# Minibinder replacements against a Gemella haemolysans hydrolase

The target is the YqiA/YcfP family alpha/beta fold hydrolase from Gemella haemolysans.

Target sequence: MNNNTLYASDLTYEFEKARINGATDDNIIKNAEDIQGKELPEGLEYLKDFYDKDTGSSGTAFKDKDTGEVILAYTGTNPNNDKWNDAVKTDIGRIALGLGDGHVDPARKFYEEIRAEYGDDIILTGHSLGGNLAQWIALHYNVQKTIVYNPAP

Starting binder: QFTFTEEILEFALELAIGILKLNDGFDDENANVTYSYDETDDGLEVMIHVTNEDGELLSFELRADEDTGTMEVIFYRNDEYTAEIIFILEQ

This is the structural model for those sequences.
Amino acid sequence: MNNNTLYASDLTYEFEKARINGATDDNIIKNAEDIQGKELPEGLEYLKDFYDKDTGSSGTAFKDKDTGEVILAYTGTNPNNDKWNDAVKTDIGRIALGLGDGHVDPARKFYEEIRAEYGDDIILTGHSLGGNLAQWIALHYNVQKTIVYNPAP
Amino acid sequence: QFTFTEEILEFALELAIGILKLNDGFDDENANVTYSYDETDDGLEVMIHVTNEDGELLSFELRADEDTGTMEVIFYRNDEYTAEIIFILEQ
């Protein structure tokens, strides 16, 4: 197993920080590299990211140059995450409420955008709460492979 | 040992509940849940089967490896593979 999913799961936090600090599409990569203090790993090519101010949800899509797959890494939620954390932990079943009510949350919208633009060869990943979101998306869309790092107890 | 097995079984139950809530079109009213597990030298294997009155089956197998700190879960709908999630725990 290469380390690109681990790198992506860490890097998505730097992209989130860049967006919070006001990065634009033209400078998002440079700002993320500056925050990290080094260039992106050679095995990863940035494709797209999202940051939703209303929920604090974010994520970043990379091309894995070693496998040709798309890695979609979720960060979860920002400092308002007590409400989101409660919903996710008590509501793996109540995730269906968002689906059954026709709600579209930012993480699902981003997954669908990436799938439409770059195809179905997607691996999901994330740390802790971002990993819970990746797990959630994987089960909803039957994504073939997801790697979750340090899931919350 | 006993605590490890209990923790993994609790995780598997919570996962099963989540799968039921995420599967649109699976009628879980009066669904039958069965499970089994085997303790192995390296960890634990768990199988969960959920059948409904329509004869549909949701199932998964979970393999926890205590030495590597991983849990691999493979999901099935009507015995057909749907997804795999690998959980990697920091040691």

All structures and binding changes described here are computed predictions, not laboratory observations.

## The binder's fifth strand and its surroundings

The first mutant combines p.Phe75His and p.Ile86Thr. Binder Phe75, in the fourth strand, rests against target Leu139, while binder Ile86, in the fifth, forms backbone hydrogen bonds with target Thr146 and Val148. The pair underperforms the starting design badly in silico and is dropped. No reliable binding position emerges. Both replacements make a hydrophobic side chain more polar, which may weaken packing, but their effects cannot be separated.

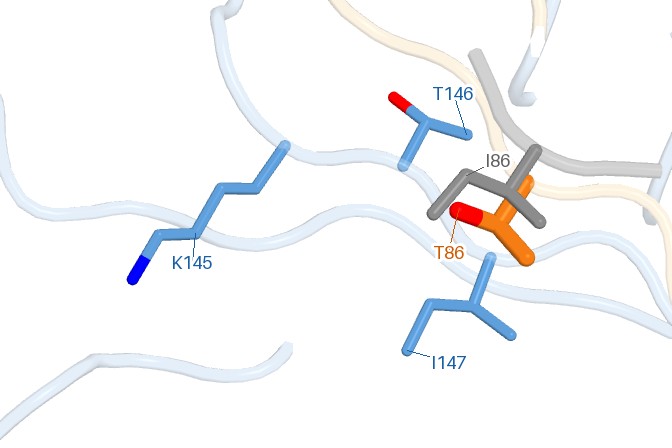
Binder p.Ile86Thr with target Lys145, Thr146 and Ile147, showing the old side chain in gray, the new in orange and the target residues in blue. Only one of the repeated predictions is pictured each time, with dashes for its possible hydrogen bonds; the description keeps to bonds found in a majority of the models.

Next come p.Lys21Leu and p.Ala83Tyr. Lys21, on the binder's helix, grazes target Ala96, and Ala83, on its fifth strand, sits against target Asn142. By the model, this mutant is far less likely to bind, so the starting sequence remains the working design. The complex is too uncertain to read. Tyrosine may crowd the target loop, though losing the lysine could matter as much.

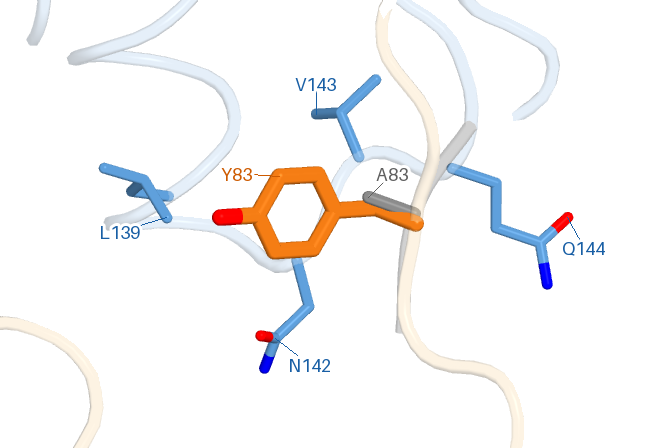
Binder p.Ala83Tyr with target Leu139, Asn142, Val143 and Gln144.

The replacements p.Tyr81Ile and p.Ile85Leu both fall in the fifth strand. Binder Tyr81 contacts target Gln144 and hydrogen-bonds to its backbone, while binder Ile85 nestles among target Gln135, Leu139 and Thr146. In silico, the mutant underperforms by a wide margin and is discarded. It has no dependable placement on the target. Isoleucine lacks tyrosine's hydroxyl, and leucine lacks the beta branching that suits strands, so either could be responsible.

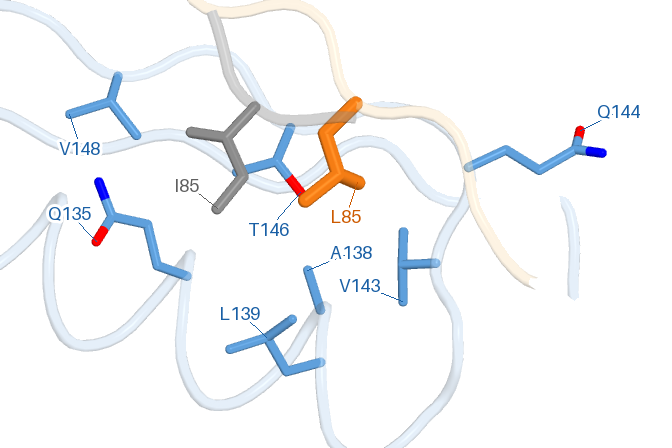
Binder p.Ile85Leu with nearby target residues, including Gln135, Leu139 and Thr146.

The single replacement p.Glu84Asp shortens a binder residue whose backbone pairs with target Gln144 and Thr146. The model rates it much less likely to bind, and it is not kept. No trustworthy complex results. Since the charge is unchanged, shorter reach or aspartate's poor fit in strands is a plausible cause.

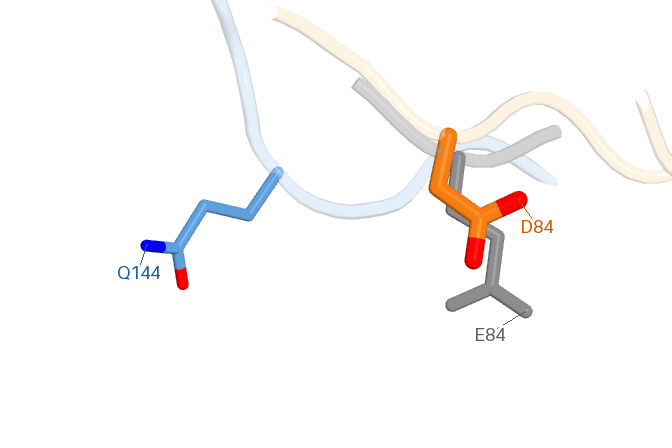
Binder p.Glu84Asp with target Gln144.

At the same backbone-paired position, p.Glu84Ser substitutes a small, neutral side chain. This too underperforms severely in silico, and glutamate stays. The binder again cannot be placed with certainty. Serine and aspartate are both short, suggesting that length matters, perhaps for bringing a negative charge toward target Lys145, although no such salt bridge appears among the contacts.

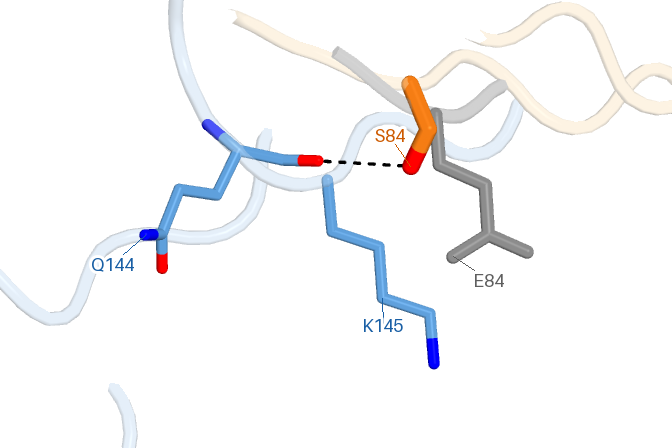
Binder p.Glu84Ser with target Gln144 and Lys145.

## The binder's helix

With p.Lys21His, a ring replaces the flexible binder side chain that brushes target Ala96. The mutant is less likely to bind, by the model, and is set aside. The histidine leans on target Leu97, while binder Leu22 loses target Ile95 and binder Glu90 loses its packing against target Asn150. The new contact may not make up for the lysine's reach or charge.

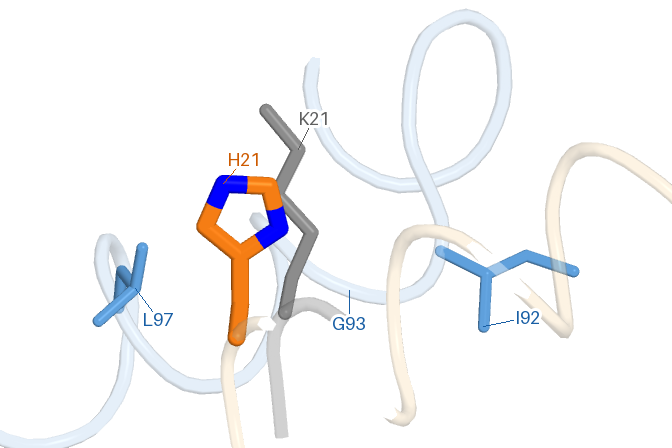
Binder p.Lys21His with target Ile92, Gly93 and Leu97.

The replacement p.Ile17Glu puts a charge at a binder helix position that has no lasting contact with the target. It outperforms the starting sequence in silico and becomes the working design. The glutamate makes no persistent contact either, and binder Leu22 loses target Ile95, so that contact seems dispensable. The contacts do not explain the gain, though glutamate generally suits an exposed helix surface better than isoleucine does.

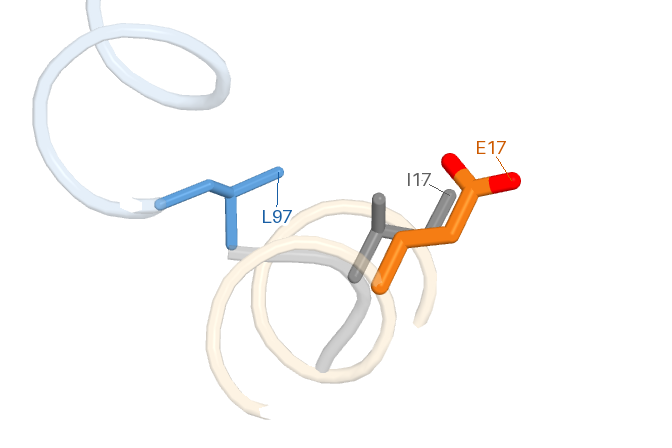
Binder p.Ile17Glu with target Leu97, the old binder overlaid on the new pose.

## The strand pairing and the supporting fold

One mutant carries both p.Phe11Ile and p.Glu84Gln. Phe11 of the binder's helix lightly touches target Ile92, and binder Glu84 pairs with the backbone of target Gln144 and Thr146. Binding is far less likely, by the model, and neither replacement is kept. Binder Ile11 skims target Pro151, and the glutamine preserves the backbone pairing. Binder Phe87 and Leu89 gain contact with target Pro151, while binder Glu90 loses its hydrogen bond to target His127 and its packing against target Tyr149 and Asn150. Either the missing ring or the missing charge could be the cause.

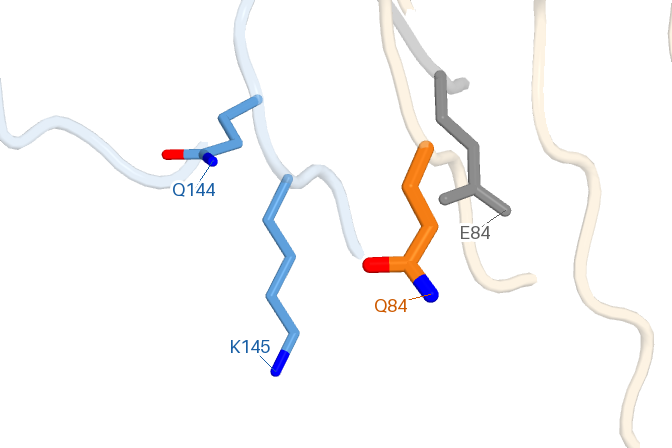
Binder p.Glu84Gln with target Gln144 and Lys145.

Now p.Glu84Asp is tried with binder Glu17 in place, again at the residue paired with target Gln144 and Thr146. It heavily underperforms the working design in silico and is rejected. The backbone bonds survive, but the binder shifts. Its Leu89 reaches target Pro151, its Ile85 leaves target Ala138, and its Glu90 loses target His127 and Tyr149. Aspartate may seat the strand less well even when the pairing holds.

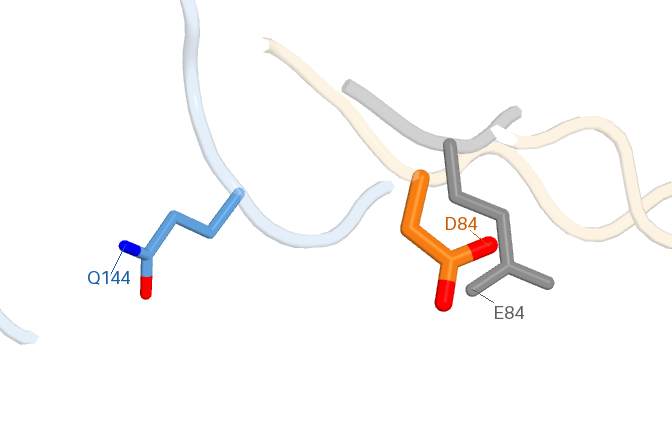
Binder p.Glu84Asp beside target Gln144.

The replacement p.Phe87Tyr adds a hydroxyl to the binder ring lying against target Gln135 and Val148. By the model, this mutant is more likely to bind, and it is carried forward. The tyrosine keeps both contacts and adds a hydrogen bond to target Gln135. Binder Leu89 gains target Pro151, and binder Glu90 makes a backbone hydrogen bond to target Asn150. As in the previous mutant, contacts with target Ala138, His127 and Tyr149 are lost, so those losses alone do not decide an outcome. The likely benefit is a polar partner for the target's glutamine with the aromatic packing intact.

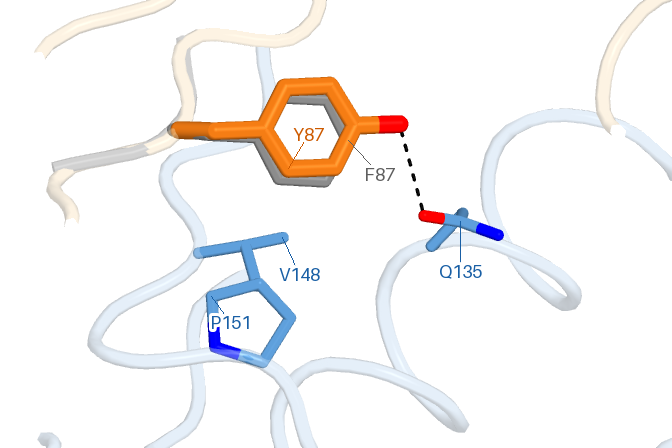
Binder p.Phe87Tyr with target Gln135, Val148 and Pro151, the old binder overlaid on the new pose.

On this working design, p.Glu84Asp again alters the residue paired with target Gln144 and Thr146. It underperforms in silico, though less drastically than before, and glutamate is retained. The pairing persists, and no contact change accounts for the decline. Binder Tyr87 may help the interface tolerate a less suitable strand residue.

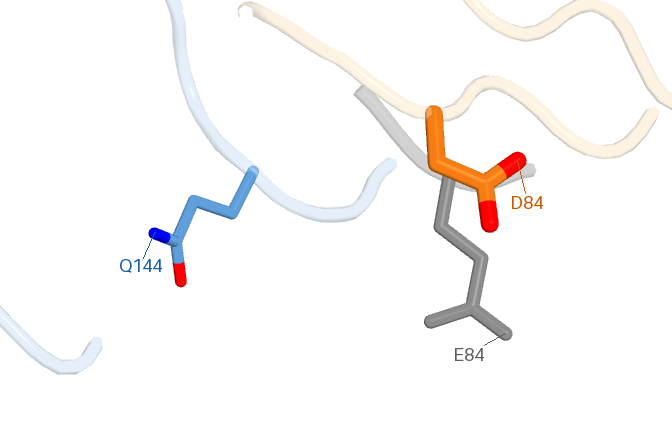
Binder p.Glu84Asp shown with target Gln144.

In the binder's first strand, p.Val33Ile enlarges a residue with no regular target partner. The model finds the mutant about as likely to bind as the working design, which stays unchanged. The isoleucine also remains out of contact. Binder Leu89 loses target Pro151 and binder Glu90 loses its backbone bond to target Asn150, suggesting that these terminal contacts contribute little.

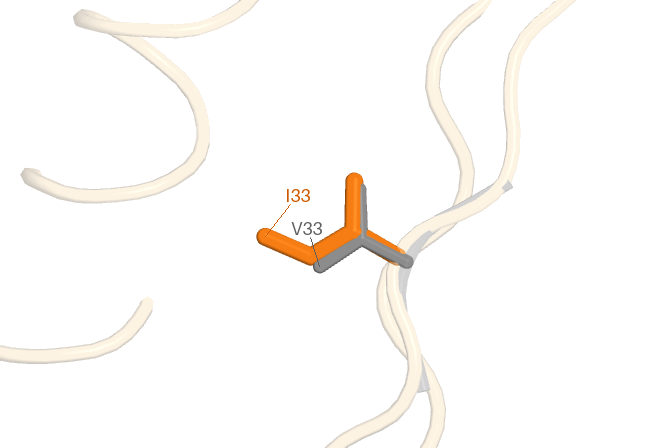
Binder p.Val33Ile, with no target residue near enough to draw.

Next is p.Ile88Pro. Binder Ile88 lies against target Ile147 and Tyr149, and its backbone hydrogen-bonds with target Val148 and Asn150. The mutant underperforms sharply in silico and is dropped. No credible bound arrangement is found. Proline has no backbone amide hydrogen to donate and distorts strands, so it probably disrupts the pairing as well as removing isoleucine's packing.

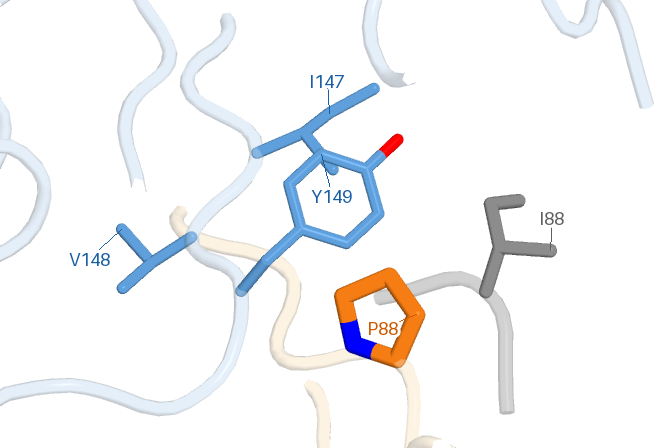
Binder p.Ile88Pro with target Ile147, Val148 and Tyr149.

## Around target Gln135 and Leu139

The replacements p.Gly18Gln and p.Ala83Asn arrive together. Gly18, in the binder's helix, has no sustained target contact, and binder Ala83 only grazes target Asn142, Val143 and Gln144. The mutant outperforms the working design in silico, and both replacements are kept. Binder Gln18 hydrogen-bonds to target Gln135 and meets target Leu139, which binder Ile19 now also contacts. Binder Asn83 settles against target Asn142 and Gln144. The larger polar side chains plausibly fill gaps, and glutamine favors helices more than glycine does, but neither replacement can be credited alone.

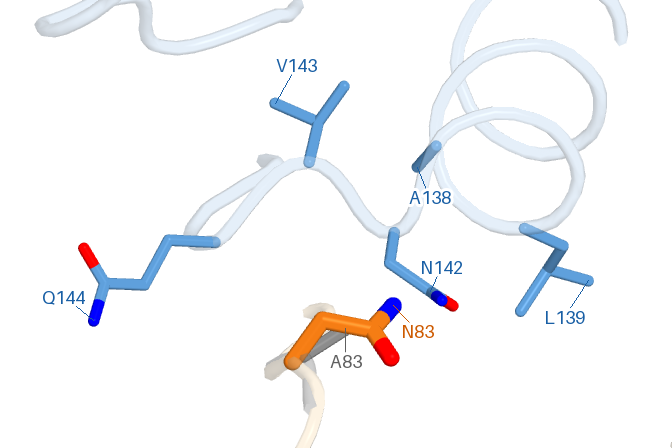
Binder p.Ala83Asn with target Ala138, Leu139, Asn142, Val143 and Gln144.

With p.Leu15Phe, an aromatic ring replaces a binder helix side chain in glancing contact with target Gln135 and Leu139. The result is much less likely to bind, by the model, and is not adopted. The ring presses against target Leu139, while binder Leu22 loses target Trp136. The extra bulk may pry the helix away farther along.

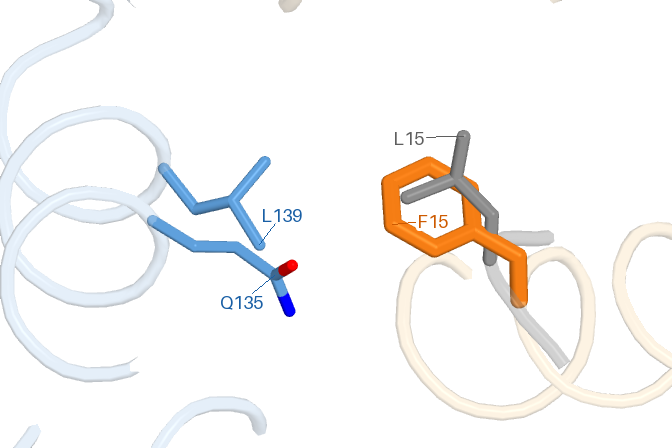
Binder p.Leu15Phe with target Gln135 and Leu139.

## The whole interface

The best design carries p.Ile17Glu, p.Gly18Gln, p.Ala83Asn and p.Phe87Tyr. It far outperforms the starting binder in silico, and its interface is predicted with confidence.

Final binder: QFTFTEEILEFALELAEQILKLNDGFDDENANVTYSYDETDDGLEVMIHVTNEDGELLSFELRADEDTGTMEVIFYRNDEYTNEIIYILEQ

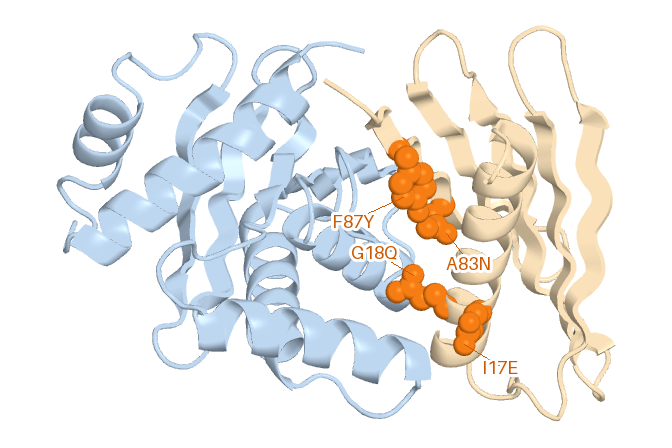
The final complex, with the target in pale blue, the binder in pale orange and side chains that differ from the start as orange spheres.

The predictions favor a binder strand that pairs, through Glu84, Ile86 and Ile88, with the target backbone from Gln144 to Asn150. They also favor hydrophobic cover for target Leu139, supplied by binder Ile19, Leu22, Phe75 and Ile85, and hydrogen-bonding partners for target Gln135, supplied by binder Tyr87 and Gln18. Elsewhere on the binder, they prefer glutamate at 17 and 84 and lysine at 21. Binder Gln18 and Asn83 are supported only as a pair.

On the binder, the predictions argue against proline in the paired strand, short side chains at 84, histidine at 21 and a bulky ring at 15. Polar residues at 75 and 86, tyrosine at 83, and replacements of Phe11, Tyr81 or Ile85 also warrant caution, although these were tested only in combinations.